A binder for this site on Intracellular protease 1 has to cover a chemically mixed surface, where glycines and small nonpolar side chains lie among acidic and basic residues. It must fit the nonpolar parts without taking water away from charges that it cannot pair.

The target sequence was: MAKVLMVVAPVDFRDEEAFGPREVLEAAGHRVLVASKGTRTAKGNMGGSLAVDVELADAKAGDYDAIIFIGGSGASCYFEDAEAHRLAREAAAAGKILGAICIAPITLAKAGMLEGKRATVWDNEGKQIGSIEKRGAKFSGEHVTVDGKLVTADGPAAAREFGKRIVELLA

The starting design, a 78-residue minibinder, was: QRPPTPEEKAVGQEILARLLAALDSDDKDVRAAAILGYHLLRAHDLIEKDEEFLEAAQRLFNKFDEDGDDSFNFRLFQ

Predicted structure:
Amino acid sequence: MAKVLMVVAPVDFRDEEAFGPREVLEAAGHRVLVASKGTRTAKGNMGGSLAVDVELADAKAGDYDAIIFIGGSGASCYFEDAEAHRLAREAAAAGKILGAICIAPITLAKAGMLEGKRATVWDNEGKQIGSIEKRGAKFSGEHVTVDGKLVTADGPAAAREFGKRIVELLA
Amino acid sequence: QRPPTPEEKAVGQEILARLLAALDSDDKDVRAAAILGYHLLRAHDLIEKDEEFLEAAQRLFNKFDEDGDDSFNFRLFQ
């Protein structure tokens, strides 16, 4: 049984991208905990909610086997967030699985975690692709991409496959 | 858990005005804190979605993005 920390925005996280991977991970016998910032309940953009288990500033990558960043328009609040960047860097330094879906790969790129890595991202008109490529990512064009212990996915339709690839890495 | 009172919503609007002003900071960390503050006000039902704030955030980040990254957008979909 592995422990997975799922980082969601306090508001407007994408429901499918949180609940889909959670269902896949829990069905595989893993425990999923939720991190967010400044709230006890995070609100999704499709009407769902998540109880927050840990405040982002208090999260230690060493306590988990995987750290995954959930997308949705609200995830942009983490693009420049020092604590989100710290957690991503800690996870990579500790050899933990690091994941991001939808626009959340931009947070990893800005933290320096995509340099030289194959990755995918939600994209509109090349802008998000350009953002991660400026930070050293090798855009894959896949719906889900695994490079070592890094898993990226391009949006809500890929959410369950994103979870599945994380389960495979935890095995 | 409980809905905010009218007084709490009024404080939320006052805070929103301060966050809008904070977007003009030339300190990247202050601008990031303003964005987070907006989302927290939304998460606690203290404000509704505010188009003025979102437009200002997009415009100011595009103008001051030292990495030349114009992909930052609070309205990535509708």
């Amino acid at each position: 049984m592995a422990k997975v920390l799922m980082v969601v925005a306090p508001v407007d996280f994408r429901d499918e991208e949180a609940f889909g991977p959670r269902e896949v991970l829990e069905a595989a016998g893993h425990r999923v905990l939720v991190a967010s910032k400044g709230t006890r309940t995070a609100k999704g953009n499709m009407g769902g909610s998540l109880a927050v288990d840990v405040e982002l500033a208090d999260a230690k990558a060493g306590d988990y086997d995987a750290i995954i960043f959930i997308g949705g328009s609200g995830a942009s609040c983490y693009f420049e967030d020092a604590e989100a960047h710290r957690l991503a860097r800690e996870a990579a330094a500790a050899g933990k699985i690091l994941g991001a879906i939808c626009i959340a790969p931009i947070t990893l790129a800005k933290a320096g975690m995509l340099e030289g890595k194959r990755a995918t991202v939600w994209d509109n008109e090349g802008k998000q692709i350009g953002s991660i490529e400026k930070r050293g990512a090798k855009f894959s064009g896949e719906h889900v991409t695994v490079d070592g212990k890094l898993v990226t996915a391009d949006g809500p339709a890929a959410a369950r496959e994103f979870g599945k690839r994380i389960v495979e890495l935890l095995a | 858990q409980r809905p905010p009172t009218p007084e709490e919503k009024a404080v939320g609007q006052e805070i929103l005005a301060r966050l809008l002003a904070a977007l003009d900071s030339d300190d990247k960390d202050v601008r990031a804190a303003a964005i987070l503050g907006y989302h927290l006000l939304r998460a606690h039902d203290l404000i509704e979605k505010d188009e003025e704030f979102l437009e200002a955030a997009q415009r100011l980040f595009n103008k001051f993005d030292e990495d030349g990254d114009d992909s930052f957008n609070f309205r990535l979909f509708q």

All the complexes here were modelled, and the binding outcomes are predictions drawn from them rather than measurements. At the start, the binder's second helix lay across the target's Pro10, Val11 and Cys77, while its third helix and final loop reached toward the target's Arg135, Ser76 and Trp122. Each trial was made on the running best and compared with it.

The first trial changed Asp45 to Trp in the loop after the binder's second helix, where the aspartate formed a salt bridge with the target's Lys43. Predicted binding decreased, and the starting design stayed. The variant could not be placed on the target with confidence, so its contacts are unknown. Losing the charge pair or having to accommodate a bulky indole could each have been responsible.

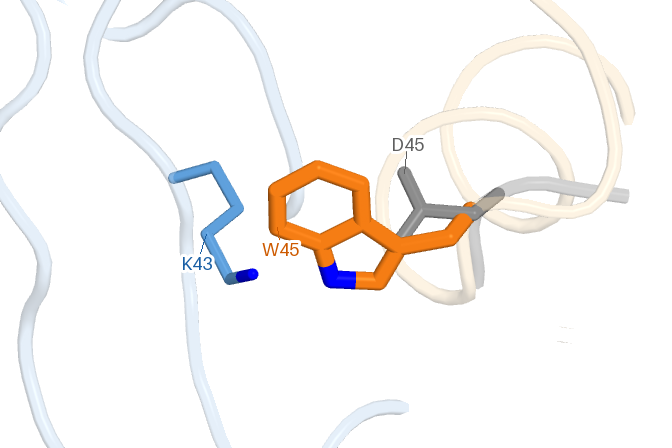
Asp45 to Trp is shown beside the target's Lys43, with the old side chain gray, the new one orange and target residues blue. The close-ups each come from a single predicted structure, whose polar contacts are dashed; some don't hold up in repeat predictions, and the text doesn't count them.

The second trial changed Leu36 to Ile in the second helix, where the leucine rested against the target's Lys37 and Cys77. In the model this helped binding greatly, and the variant became the running best. Isoleucine kept both contacts and added the target's Tyr78, suggesting that branching nearer the backbone fitted this surface better. Elsewhere, the binder's Phe61 met the target's Glu80, and its Phe74 left the target's Ser76.

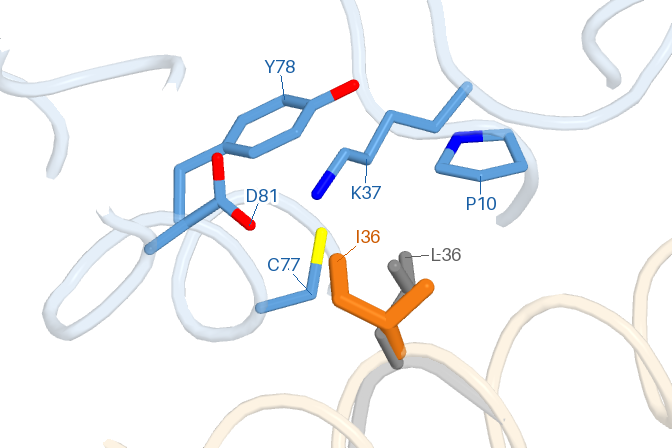
Leu36 to Ile is shown among the target's Pro10, Lys37, Cys77, Tyr78 and Asp81.

The third trial changed Phe64 to Glu in the third helix, where the ring had no stable partner on the target. The result was a predicted gain in affinity, and the change was carried forward. The glutamate formed a salt bridge with the target's Lys110, though it also sat near the like charge of the target's Glu80. The binder's Asp65 gave up those same two interactions, so position 64 may simply have been a better place from which to reach the lysine.

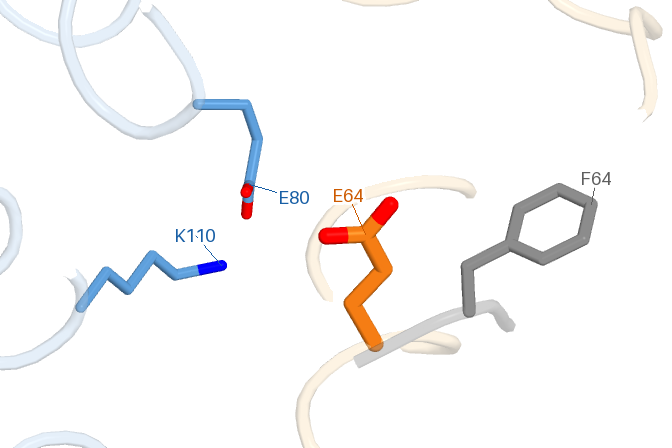
Phe64 to Glu is shown with the target's Glu80 and Lys110, the old binder laid onto the new pose.

The fourth trial changed Asp70 to Trp in the final loop, at a position then without a consistent target contact. Computed binding fell, and the aspartate was retained. The tryptophan only grazed the target's Lys127, so it probably left a large nonpolar surface exposed for little return.

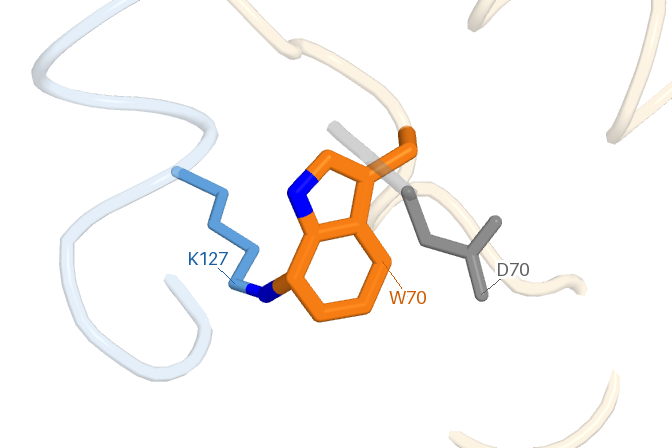
Asp70 to Trp is shown near the target's Lys127.

The fifth trial combined Leu46 to Glu with Phe77 to Leu, both in binder loops. Leu46 had no lasting target contact, whereas Phe77 lay against the target's Ser73, Ile103 and Trp122. The pair badly hurt predicted binding and was dropped. Neither new residue held a contact, and the binder's Ile36 lost the target's Tyr78. This trial alone could not separate the two effects.

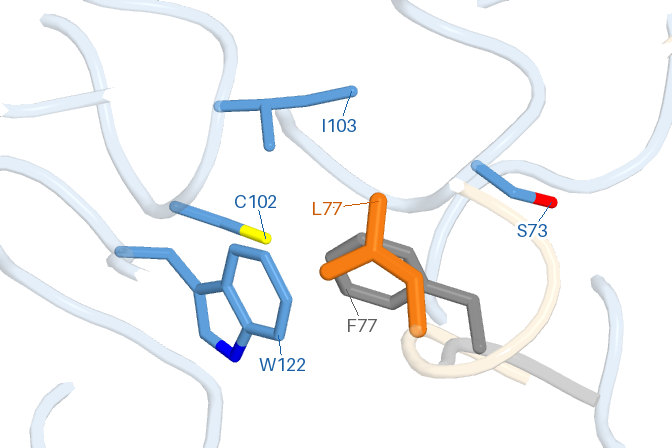
Phe77 to Leu is shown with the target's Ser73, Cys102, Ile103 and Trp122.

The sixth trial changed Phe77 to Leu alone, starting from the same ring contacts. Expected affinity was about level with the running best, which kept its phenylalanine. Leucine covered the same target residues along with Gly72, so an aromatic ring seemed unnecessary. That implicates Glu46, alone or together with Leu77, in the preceding loss, although its contacts do not reveal why.

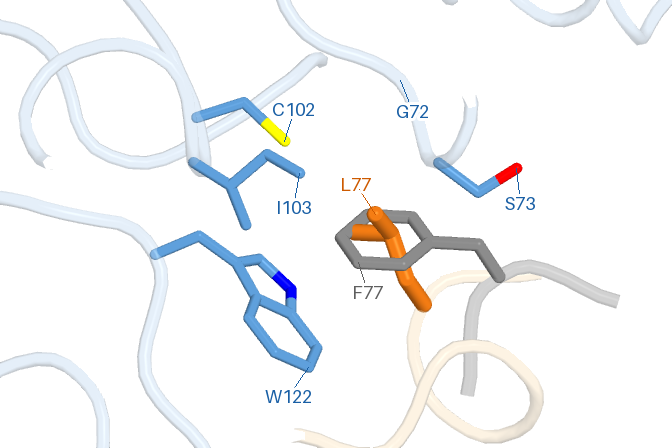
Phe77 to Leu is shown with the target's Gly72, Ser73, Cys102, Ile103 and Trp122.

The seventh trial changed Leu40 to Val in the second helix, where the leucine touched the target's Pro10 and Gly38. Predicted binding increased, and valine was adopted. Of those partners it kept only Gly38, while the binder's Phe72 gained the target's Ser73. A shorter side chain may have let the helix settle more comfortably against the glycine's exposed backbone.

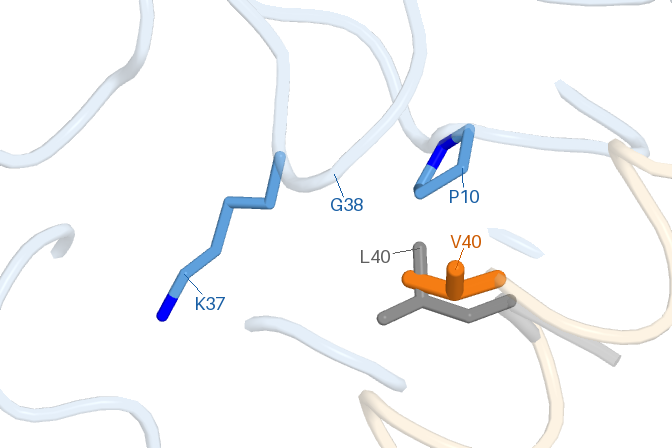
Leu40 to Val is shown beside the target's Pro10, Lys37 and Gly38.

The eighth trial changed Ser71 to Val in the final loop. The serine touched the target's Lys127 and Gln128 and hydrogen bonded to both. This neither helped nor hurt modelled binding appreciably, and serine stayed. Valine kept only the bond from its own backbone to Gln128, while the binder's Asp70 traded a salt bridge with the target's Lys110 for contact with Lys127. The serine hydroxyl apparently contributed little overall.

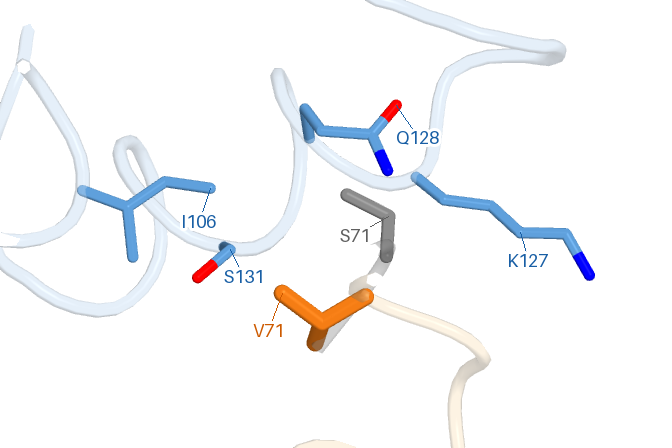
Ser71 to Val is shown among the target's Ile106, Lys127, Gln128 and Ser131.

The ninth trial changed Ala43 to Tyr near the end of the second helix. The alanine sat against the target's Pro10 and made a backbone hydrogen bond to the target's Lys43. A large loss of affinity was predicted, and the change was discarded. No reliable bound arrangement emerged, plausibly because a space suited to a methyl group could not take a phenol ring.

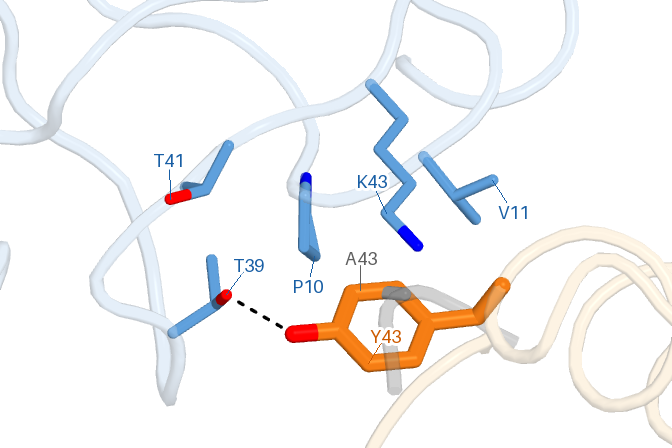
Ala43 to Tyr is shown with the target's Pro10, Val11, Thr39, Thr41 and Lys43.

The tenth trial changed Arg42 to Tyr in the second helix, where the arginine lay along the target's Val11 and paired with its Asp12. Computed binding dropped sharply, so arginine remained. The model gave no trustworthy placement for this variant. Tyrosine can offer nonpolar contact but has no positive charge for the aspartate, which may account for the loss.

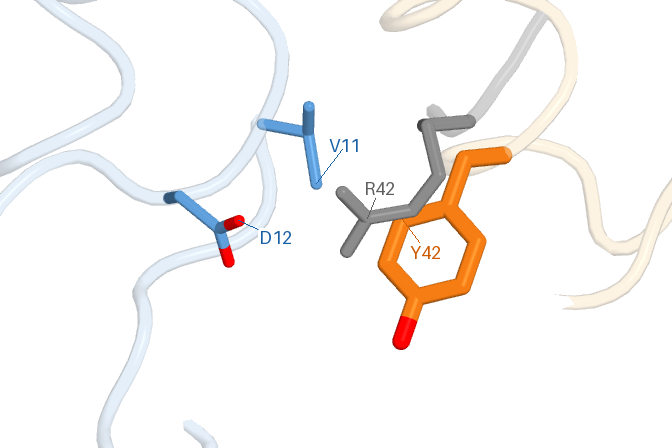
Arg42 to Tyr is shown beside the target's Val11 and Asp12.

The eleventh trial changed Asp65 to Ser in the third helix, where the aspartate by then formed a salt bridge with the target's Arg135. This hurt predicted binding and was not kept. Serine found no regular partner, the binder's Phe61 lost the target's Ser76 and Phe79, and the binder's Phe72 lost the target's Ser73. The charge pair probably helped hold that whole region in place.

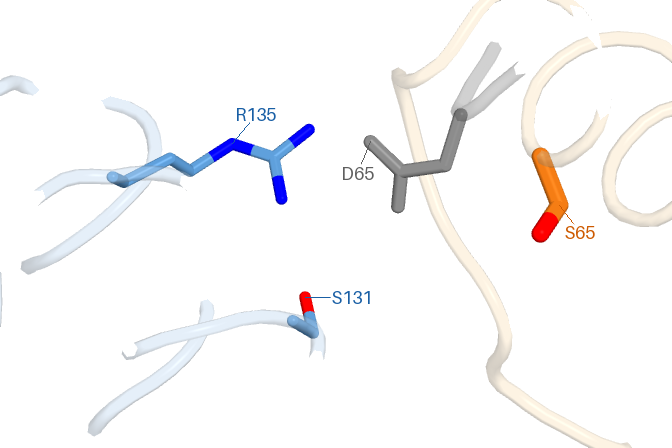
Asp65 to Ser is shown with the target's Ser131 and Arg135.

The twelfth trial changed Ala32 to Gly in the second helix, removing a methyl group that touched the target's Glu80. Expected affinity fell below that of the running best, and alanine stayed. Glycine made no persistent contact, the binder's Lys28 also stopped packing against Glu80, and contacts in the final loop shifted. Both the missing methyl and glycine's poor helix propensity could have contributed.

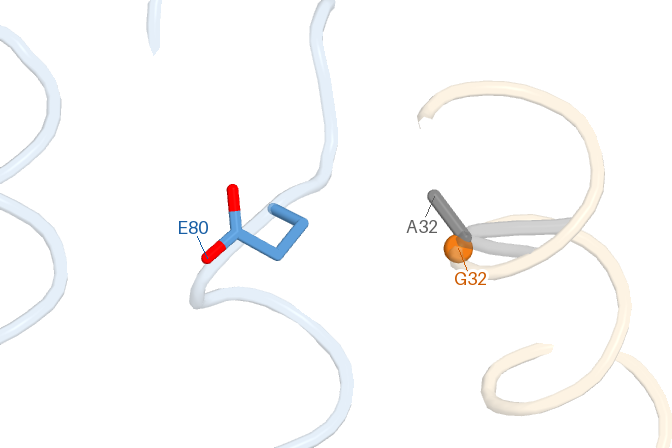
Ala32 to Gly is shown beside the target's Glu80.

The thirteenth trial changed Leu76 to Asp in the final loop, where the leucine just brushed the target's Asn124. Predicted binding was essentially unchanged, and leucine was retained. The aspartate hydrogen bonded to Asn124, and the binder's Asp65 gained a backbone hydrogen bond to the target's Lys134, but its Asp70 lost the salt bridge to the target's Lys110. The gains and losses may have cancelled.

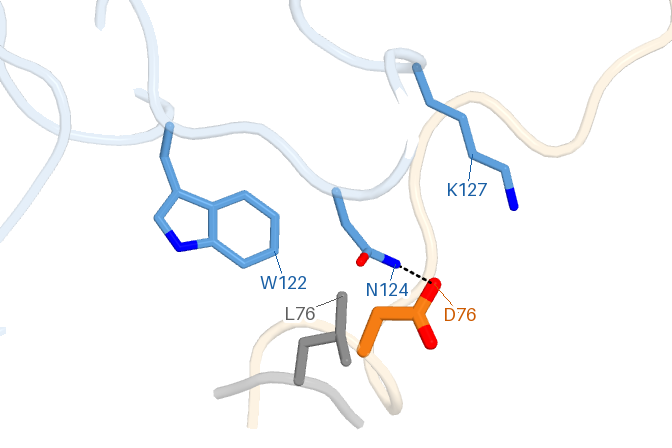
Leu76 to Asp is shown with the target's Trp122, Asn124 and Lys127.

The fourteenth trial combined Arg42 to Ile with Phe77 to Glu. The helical arginine engaged the target's Val11 and Asp12, and the loop phenylalanine covered its Gly72, Ser73, Cys102, Ile103 and Trp122. Together the changes severely hurt modelled binding, and neither was kept. Ile42 still touched Val11 but lost the salt bridge, although the binder's Lys49 now paired with Asp12. Glu77 retained only Ser73 and Trp122. Removing the arginine was a likely cause, but a carboxylate near a largely nonpolar patch could also have been costly.

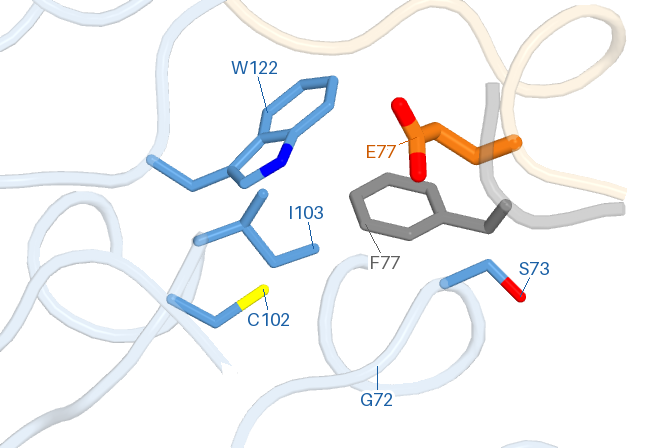
Phe77 to Glu is shown among the target's Gly72, Ser73, Cys102, Ile103 and Trp122.

The fifteenth trial combined Glu64 to Gln with Phe77 to Thr. The glutamate in the third helix sat near the target's negatively charged Glu80, and the phenylalanine covered the patch around the target's Ile103 and Trp122. The variant showed a predicted gain in affinity, and both changes were carried forward. Gln64 lay against Glu80 and hydrogen bonded to the target's Lys110, while Thr77 had no settled contact. The binder's Asp65 gained a hydrogen bond to the target's Ser131, and its Lys28 and Asp70 lost their salt bridges to Glu80 and Lys110, respectively. Relief of charge repulsion is a plausible explanation, but neither change was tested alone.

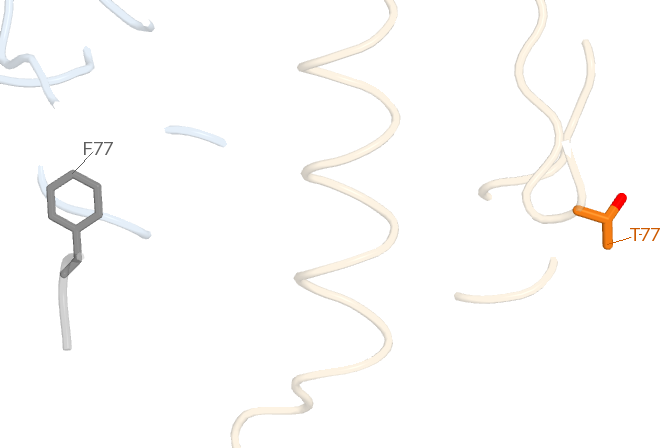
Phe77 to Thr is shown with the old binder laid onto the new pose and no target residue close enough to draw.

The sixteenth trial changed His39 to Met in the second helix, where the ring nestled among the target's Pro10, Val11, Gly74 and Cys77. Computed binding decreased, and histidine stayed. Methionine touched the same residues, so the local contacts do not explain the result. Farther away, the target's Lys110 exchanged its hydrogen bond with the binder's Gln64 for a salt bridge with the neighbouring Asp65.

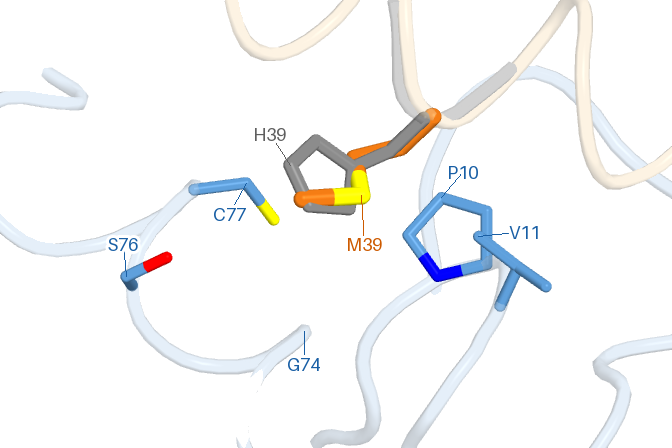
His39 to Met is shown among the target's Pro10, Val11, Gly74, Ser76 and Cys77.

The seventeenth trial changed Arg42 to Phe, replacing the second-helix side chain that touched the target's Val11 and paired with its Asp12. This greatly hurt predicted binding and was set aside. The binder's position on the target became uncertain. Like tyrosine and isoleucine, phenylalanine lacks a positive charge, which supports the inference that this salt bridge mattered.

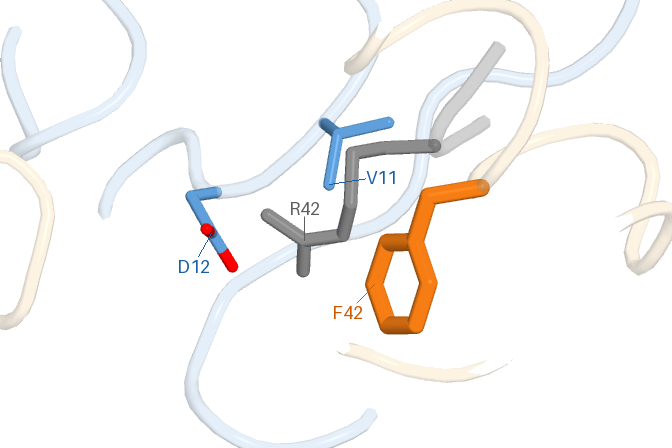
Arg42 to Phe is shown beside the target's Val11 and Asp12.

The best design overall came from the fifteenth trial and differed from the start by Leu36 to Ile, Leu40 to Val, Phe64 to Gln and Phe77 to Thr. It was predicted to bind far better than the starting design, with a confidently modelled interface.

Its sequence was: QRPPTPEEKAVGQEILARLLAALDSDDKDVRAAAIIGYHVLRAHDLIEKDEEFLEAAQRLFNKQDEDGDDSFNFRLTQ

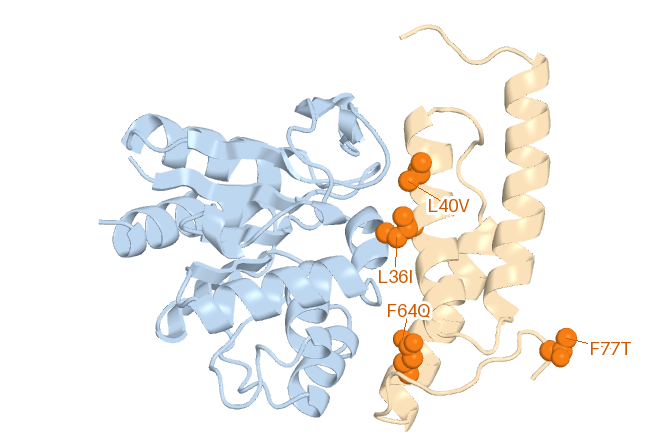
The whole final complex is shown with the target pale blue, the binder pale orange and the side chains that differ from the start as orange spheres.

For this target, the predictions favored an interface carried by the binder's second helix, with compact nonpolar side chains: Ala32 against the target's Glu80, Ile36 against its Lys37, Cys77 and Tyr78, Val40 against its Gly38, and Ala43 against its Pro10. Histidine was preferred to methionine at binder position 39. Around this core they favored complementary charges, with the binder's Arg42, Asp45 and Asp65 facing the target's Asp12, Lys43 and Arg135, respectively. Binder position 64 did best with a polar side chain able to reach the target's Lys110, perhaps ideally a neutral one, while positions 71, 76 and 77 in the final loop appeared more tolerant. The predictions argued against aromatic rings at binder positions 42, 43, 45 and 70, glycine at 32, probably glutamate at 46, and giving up the charge pairs that flank the core.